The surface this binder covers is mostly helical, with nonpolar and aromatic side chains set among charged ones, many of them lysines. It belongs to a YqcI/YcgG family protein from Flavobacteriaceae, and the sequence shown may be just one domain of that protein.

Target sequence: MNIRLYNFKNVRANEKPEWVFSAINSFKNTMLDKKIPFPCHFAKLGLEKSTFRFTYIKKEELYKPEEFRISLIEYLNTYKTIDWPSVLVVFINTNSENNLENHEEIFWNILQYLMDSDDESRPIEIPENPESFKWQFCFNGIPLFISGHSNAYKKRKSRHSASDMMLVIQTTETLKPVAGTSKKSGYIRKIIRERVSKYDDIEVSNLLGSYPNVNSHEWKQFWLPDTNIDKKKCPLRFKQANS

Starting design, a 64-residue minibinder: MSFFEKLAEIAKNLNSSEREMLAEFLEEFLELLKEDDDDNPGVREEFNDMFIDQFEDKLEESKK

The predicted pose of the binder on its target:
Amino acid sequence: MNIRLYNFKNVRANEKPEWVFSAINSFKNTMLDKKIPFPCHFAKLGLEKSTFRFTYIKKEELYKPEEFRISLIEYLNTYKTIDWPSVLVVFINTNSENNLENHEEIFWNILQYLMDSDDESRPIEIPENPESFKWQFCFNGIPLFISGHSNAYKKRKSRHSASDMMLVIQTTETLKPVAGTSKKSGYIRKIIRERVSKYDDIEVSNLLGSYPNVNSHEWKQFWLPDTNIDKKKCPLRFKQANS
Amino acid sequence: MSFFEKLAEIAKNLNSSEREMLAEFLEEFLELLKEDDDDNPGVREEFNDMFIDQFEDKLEESKK
């Protein structure tokens, strides 16, 4: 099993596979586009400082993405040594039809695989029930915010990816400036949402919120529909206690 | 260029209506500066840059 963790300096054109190199370049071009500015300044900053990390999932691996899992563990064991801001960007080749519902199923199946194969306990302060507003997705003992992107988004362009699918994985430390109830974090969220409103061909989702607000749930923000219709139930399946 | 140098450069070419717009933006920004809960100098500088960018965007919109 091979760790597939890259930065801009060590992802070269001859590094396999070719579609990953193309995906990284498309991601860079989208985040740095001056004519159609991407809504989040921190994405641009991370590219400029080379603090982003990249990995990928091949279509043959979608059922059991073990190389992704070990690469994510490596990132989570080392990310504190990377200058802020850092996220892990995961490019996914599905070779499936550009169908948003199919891509959403793949998204939740990948998160389910991480949950089912996790060797570490959740932090004790984080509830197990996803209907709790304090619930966070956890892996390797670390709470994560995982946003899903797809080439099948037509209206919510901020969630579009040139690769078939893409995940952006953030830790609490990367989210700190935009998370919580501080006035600064509220202002940053306001600015980003105003920019999303200009960038997307759909109204900003009412599912966007701030952890730990009683009226918001992080998992509803992971995969936003291309409409503004609320999903009612978390798709993840949880093991019973003591199983 | 420092945050204040950028602000001064923007301000010297504003008409009276645009100066009023800047004053409203600065009132909000000053309230946010009262929060000293930020441990990362990079976040602070990026926050200042976001303010400049947001004002420049609103200024450009007002000219259309």

Nothing here is measured experimentally: all structures and binding outcomes are computational predictions.

At the start, the binder's third helix lays V43, E46, F47 and M50 across a patch formed by target H41, F42, L45, W84, P177, Y187, I188 and I191. Farther along, binder D57 and E61 pair with target R195 and K198. The second helix brings E28 and L32 against target Y187, and binder E35, in the connecting loop, hydrogen-bonds to the backbone of target K183 and K184. Every replacement is in the binder, and each variant is compared with the current lead, initially this starting design.

Against the target, the variant with F25H and E46W is predicted to perform better than the current lead. In the third helix, E46 lies against target F42 and L45. The tryptophan keeps both and also reaches H41, W84 and I188. In the second helix, F25 has no lasting target contact, and the histidine only grazes target Y187. A broad ring plausibly suits this largely nonpolar patch better than a carboxylate, though the pairing prevents crediting either replacement alone. Both are carried forward.

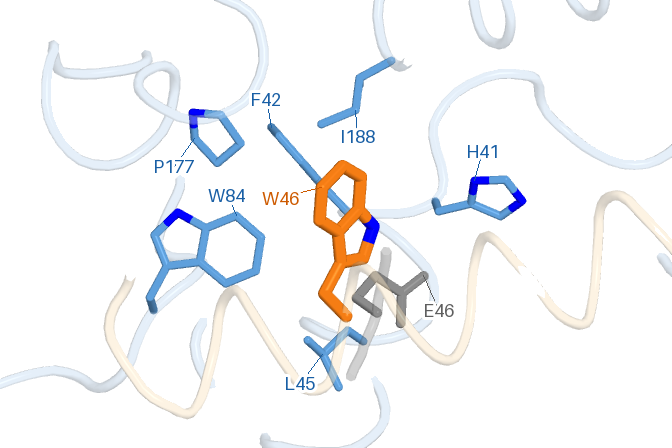
E46W with target H41, F42, L45, W84, P177 and I188, showing the old side chain in gray, the new one in orange and target residues in blue. Each close-up shows one of several predicted models, with close polar atoms joined by dashes; the text counts only contacts that most of the models share.

Today's variant is Q54H. Predicted call: it enhances binding. In the current lead, this third-helix glutamine rests on target I191 and hydrogen-bonds to R195. Histidine keeps the I191 contact without the hydrogen bond, while salt bridges appear from binder E28 to target K190 and from binder K58 to target E194. The flat polar ring may fit this border between nonpolar and charged surface, though the benefit could be indirect. Q54H joins the current lead.

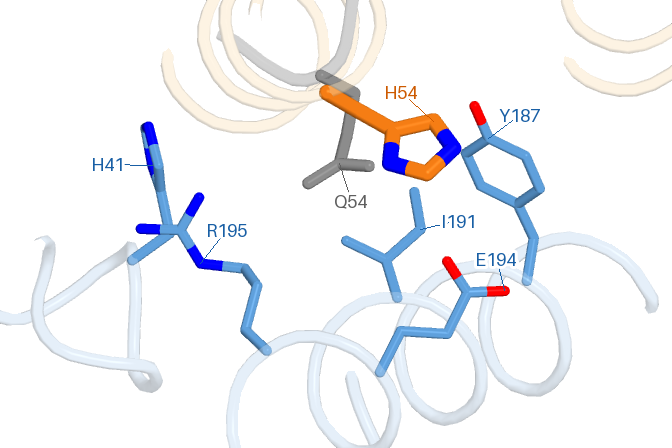
Q54H with target H41, Y187, I191, E194 and R195.

If D38P and D49P are made together, binding is predicted to be far poorer. Neither aspartate, D38 in the loop or D49 in the third helix, holds a steady target contact, and the variant cannot be placed on the target with confidence. Proline restricts the backbone and lacks the amide hydrogen a helix needs, so distortion at 49 is a reasonable suspicion, but the loop replacement could also contribute. Neither is kept.

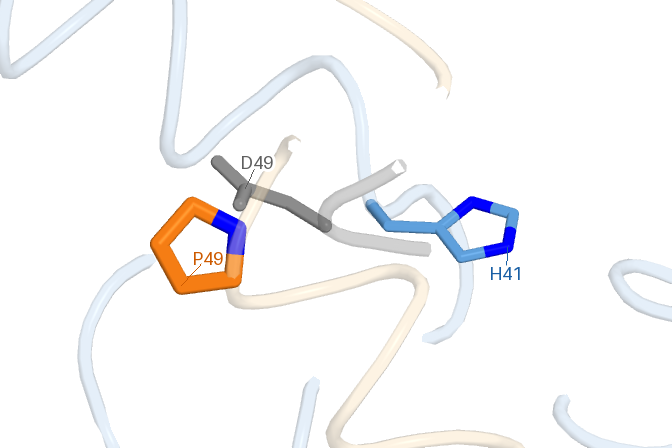
D49P with target H41.

Against the target, the E28I variant is predicted to perform on par with the current lead. Isoleucine preserves this second-helix position's contact with target Y187 and gives up the salt bridge to K190. That charge pair appears dispensable, or else nonpolar contact with the ring makes up for it. E28 stays.

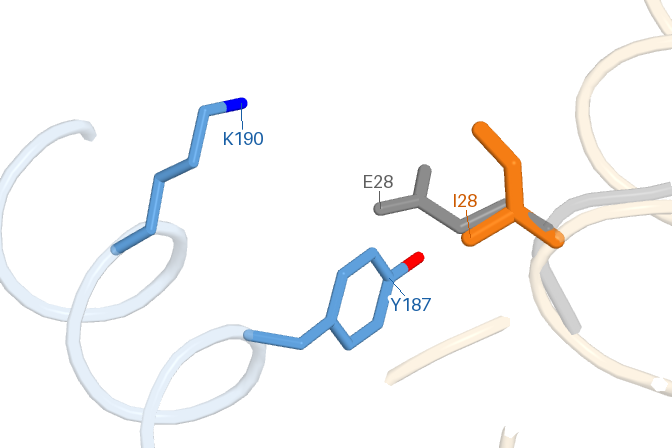
E28I with target Y187 and K190.

Next comes D49Y. Predicted call: it reduces binding. Where the aspartate has no persistent partner, tyrosine meets target H41, K44, L45 and E48, hydrogen-bonding to the last. Binder E45 also gains a salt bridge to target K49. However, binder F47 loses target I188, and binder K58 loses target E194. Fitting the ring may shift the helix away from more useful contacts, so a busier interface need not be a better one. D49 stays.

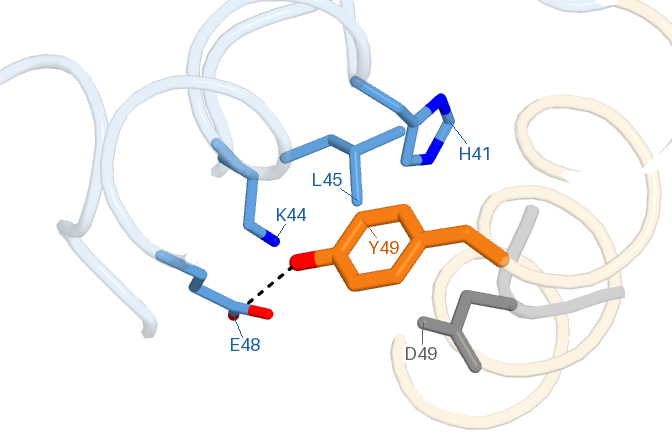
D49Y with target H41, K44, L45 and E48.

If L32Y is made, predicted binding is likely to be poorer. The second-helix leucine sits against target K183 and Y187, and tyrosine keeps both while adding K184. The contacts do not explain the decline, although the larger, more polar side chain may fit this space less comfortably. L32 is retained.

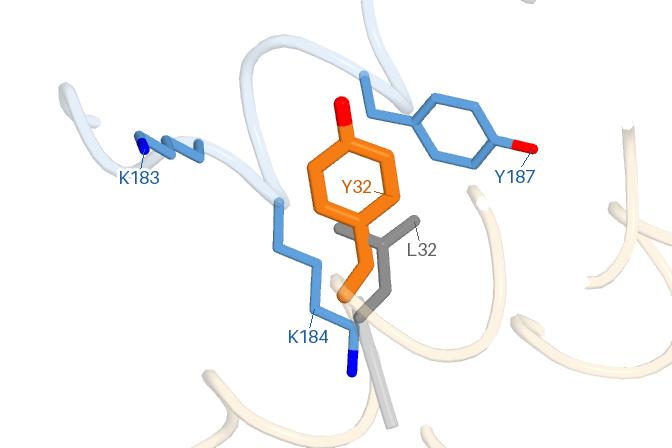
L32Y with target K183, K184 and Y187.

The E35D variant is expected to perform about as well as the current lead. Shortening this loop side chain removes its hydrogen bonds to the backbone of target K183 and K184, leaving only a light touch on K183. The salt bridge from binder D37 to target K184 goes too. These particular bonds seem nonessential, at least while the loop keeps its negative charge. E35 stays.

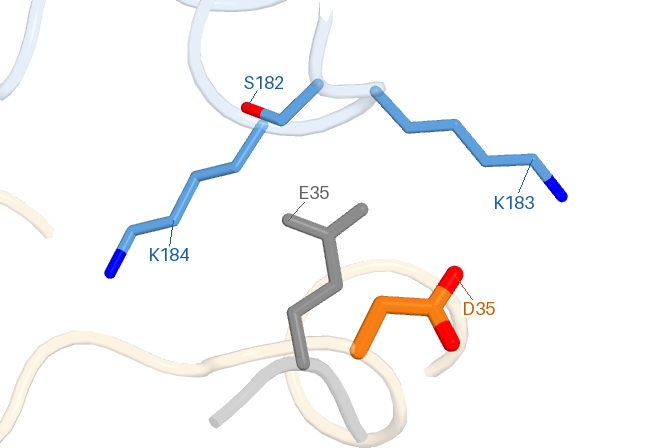
E35D with target S182, K183 and K184.

Today's variant combines E28I and W46F. Predicted call: little changes in binding. Isoleucine again keeps target Y187 and loses K190. Phenylalanine retains the tryptophan's contacts with target H41, F42, W84 and I188 but misses P177, while binder E45 comes to lie against target L45. Since E28I alone is neutral, a smaller aromatic ring appears sufficient at 46. The current lead is unchanged.

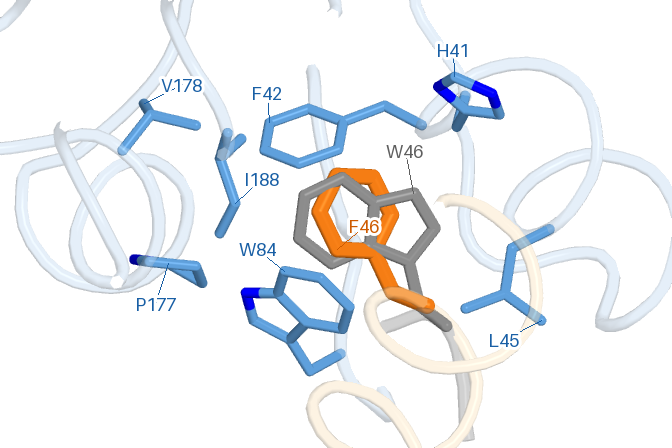
W46F with target H41, F42, L45, W84, P177, V178 and I188.

If E31D is made, binding is expected to be comparable. Neither acid at this second-helix position engages the target steadily. Trimming one methylene keeps the charge and seems to disturb nothing the interface uses. E31 stays.

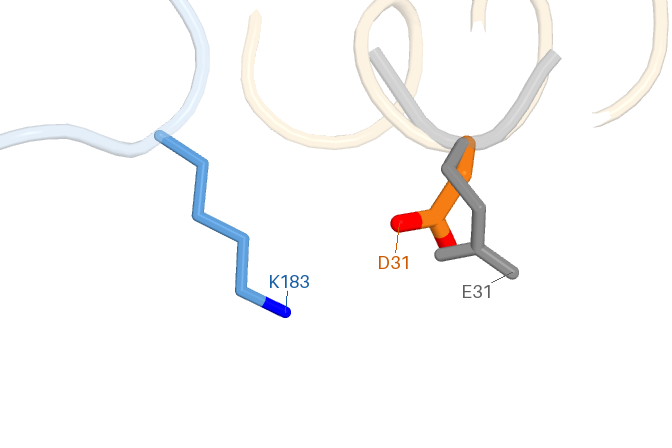
E31D with target K183.

Against the target, the E28T variant is predicted to match the current lead. Threonine, like isoleucine, touches target Y187 and cannot form the salt bridge to K190. With acidic, nonpolar and small polar side chains all faring alike, position 28 looks permissive. The replacement is not adopted.

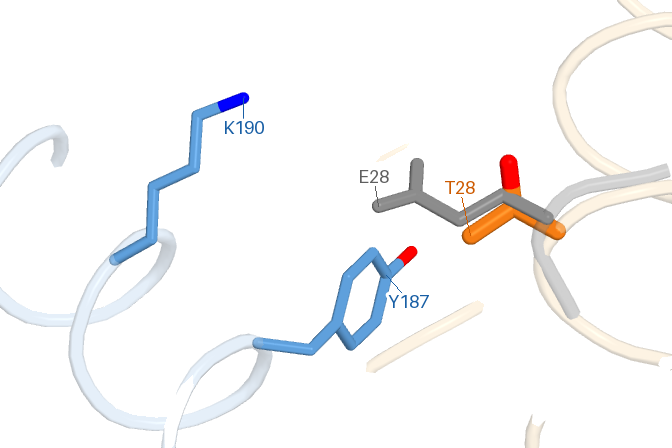
E28T with target Y187 and K190.

Next is E61K. Predicted call: it weakens binding. Near the end of the third helix, the glutamate forms a salt bridge with target K198, whereas lysine finds no lasting partner. Binder K58 also loses target E194, and new contacts from binder F51 and H54 to target Y187 do not make up the difference. Putting a positive charge near a target lysine probably loosens this end of the helix. E61 is kept.

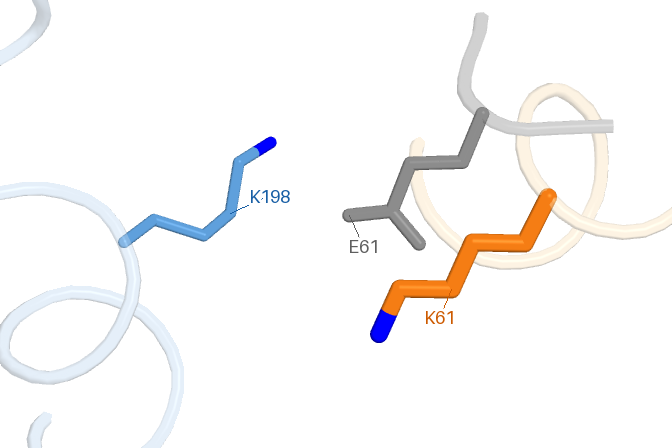
E61K with target K198.

If G42L is made, predicted binding is comparable. The glycine, early in the third helix, only brushes target L45 and W84. Leucine settles against target D83 and W84, while binder W46 loses target P177. There appears to be room for a side chain, but the gain and loss may cancel. G42 stays.

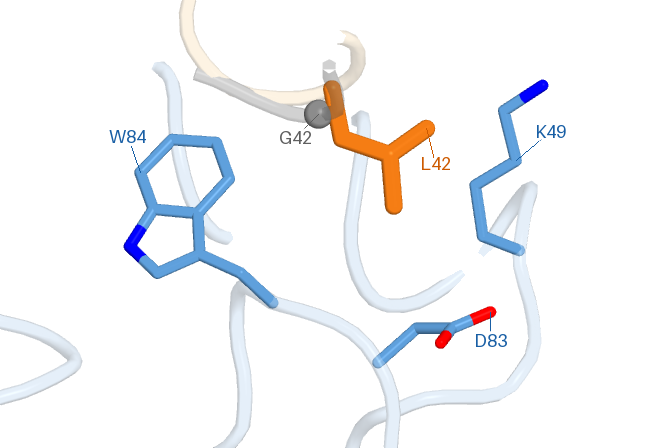
G42L with target K49, D83 and W84.

The variant with E28I and K58H is predicted to perform on par with the current lead. Position 28 again holds target Y187 without the K190 pairing. In the third helix, histidine turns the lysine's salt bridge with target E194 into a hydrogen bond. A polar partner for that glutamate may be enough, even without a full positive charge. Neither replacement is carried forward.

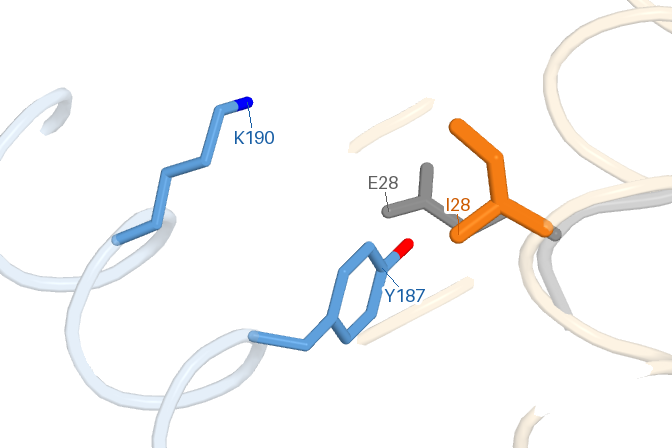
E28I with target Y187 and K190.

Today's replacement is D37Y. Predicted call: it reduces binding. The loop aspartate lies against target K184 and forms a salt bridge with it, while tyrosine makes no steady contact. Binder D36 takes up contact with K184 and binder W46 reaches target V178, but binder E28 loses target K190. Both lost salt bridges vanish harmlessly in other variants, so the cost may instead come from a less acidic or reshaped loop beside the target's lysines. D37 stays.

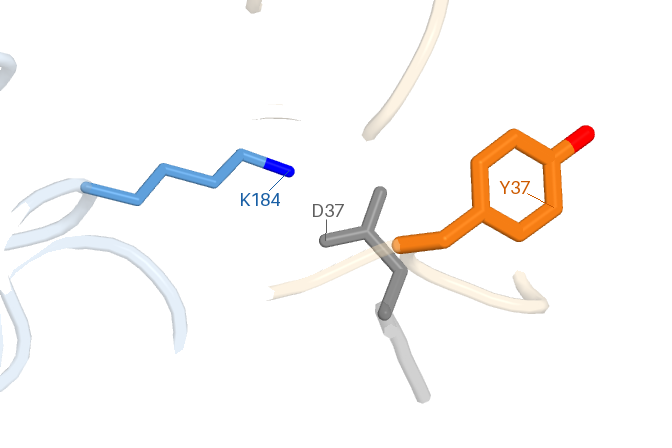
D37Y with target K184.

If E35A and D53Y are made together, binding is expected to be far poorer. Alanine gives up all of the loop glutamate's contacts with target K183 and K184. In the third helix, D53 only skims target H41 and K44. Tyrosine presses against H41, and binder W46 loses its own contact with that histidine. The new ring may intrude on the main patch, and two negative charges are gone, but the contributions cannot be separated. Both replacements are dropped.

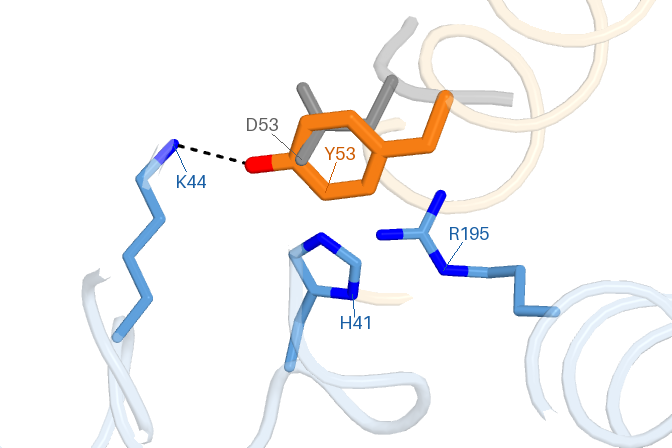
D53Y with target H41, K44 and R195.

Against the target, the variant with E35W and D53S is predicted to perform worse than the current lead. Tryptophan still touches target K183 but lacks the glutamate's hydrogen bonds to the target backbone. Serine makes only glancing contact with target H41 and R195. Because E35D loses those hydrogen bonds without penalty, removing acidic groups near a lysine-rich surface is the more consistent explanation, though either position could be responsible. Neither replacement is kept.

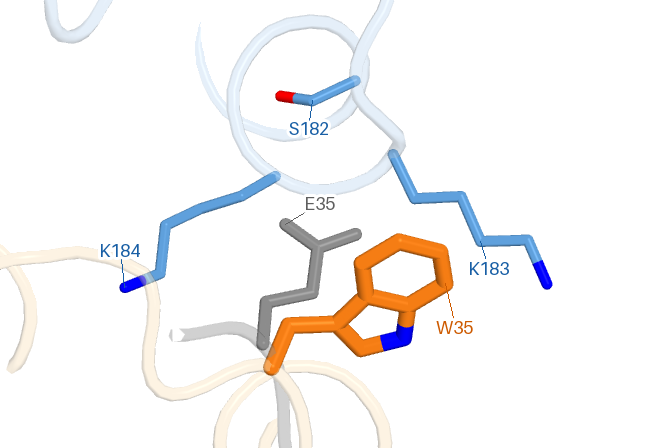
E35W with target S182, K183 and K184.

Next comes M50L. Predicted call: it enhances binding. In the middle of the third helix, methionine contacts target H41, Y187, I188 and I191. Leucine keeps all but Y187, and binder W46 loses target P177, so added contact does not explain the gain. A branched, less flexible side chain may seat more snugly against the target isoleucines. M50L enters the current lead.

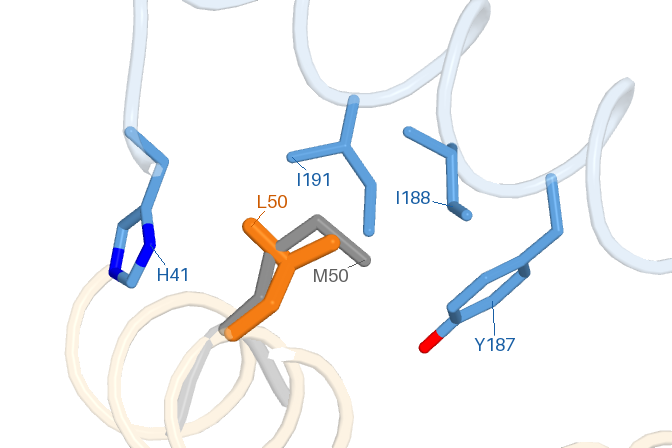
M50L with target H41, Y187, I188 and I191.

If G42N is made, binding is predicted to be comparable. Where glycine scarcely meets target L45 and W84, asparagine rests on W84 and hydrogen-bonds to its backbone. Binder E45 gains contact with target L45 but also approaches the like-charged target E48, which may offset any benefit. As with leucine, a side chain here is tolerated without helping. G42 stays.

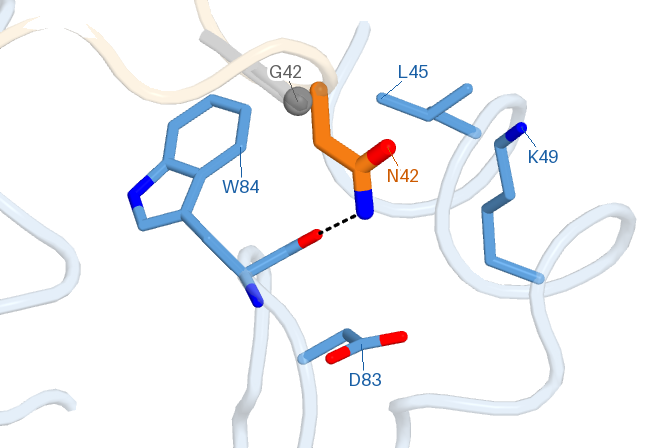
G42N with target L45, K49, D83 and W84.

The best design overall carries F25H, E46W, M50L and Q54H. It is predicted to bind far better than the starting design, and its interface is modelled with confidence.

Final sequence: MSFFEKLAEIAKNLNSSEREMLAEHLEEFLELLKEDDDDNPGVREWFNDLFIDHFEDKLEESKK

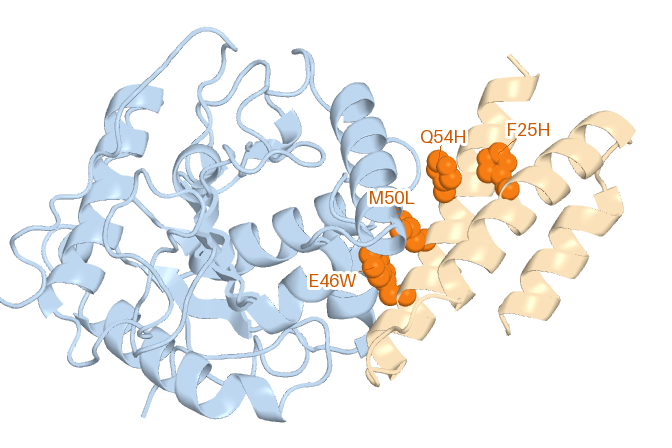
The whole final complex, with the target in pale blue, the binder in pale orange and the side chains that differ from the start as orange spheres.

For this target, the predictions favor a nonpolar helix face flanked by acidic residues. Binder position 46 suits an aromatic ring, tryptophan or apparently phenylalanine, against target H41, F42, W84 and I188. Leucine is preferred to methionine at 50, against target I188 and I191, and histidine to glutamine at 54, beside target I191. Binder V43 and F47 complete this face, though neither is varied. On the second helix, leucine is favored over tyrosine at 32.

Around that core, the predictions favor keeping binder E61 opposite target K198 and binder D37 near target K184. Acids at binder 35 and 53 are also prudent, although the evidence for removing them comes only from paired replacements. In the final model, binder D38, D53 and D57 pair with target K176, K44 and R195 respectively, and binder K58 pairs with target E194, a role histidine also seems able to fill. Binder positions 28, 31 and 42 tolerate the replacements tried. The changes to avoid are a positive charge at 61, tyrosine at 32, 37 or 49, prolines together at 38 and 49, and removal of both acids at 35 and 53.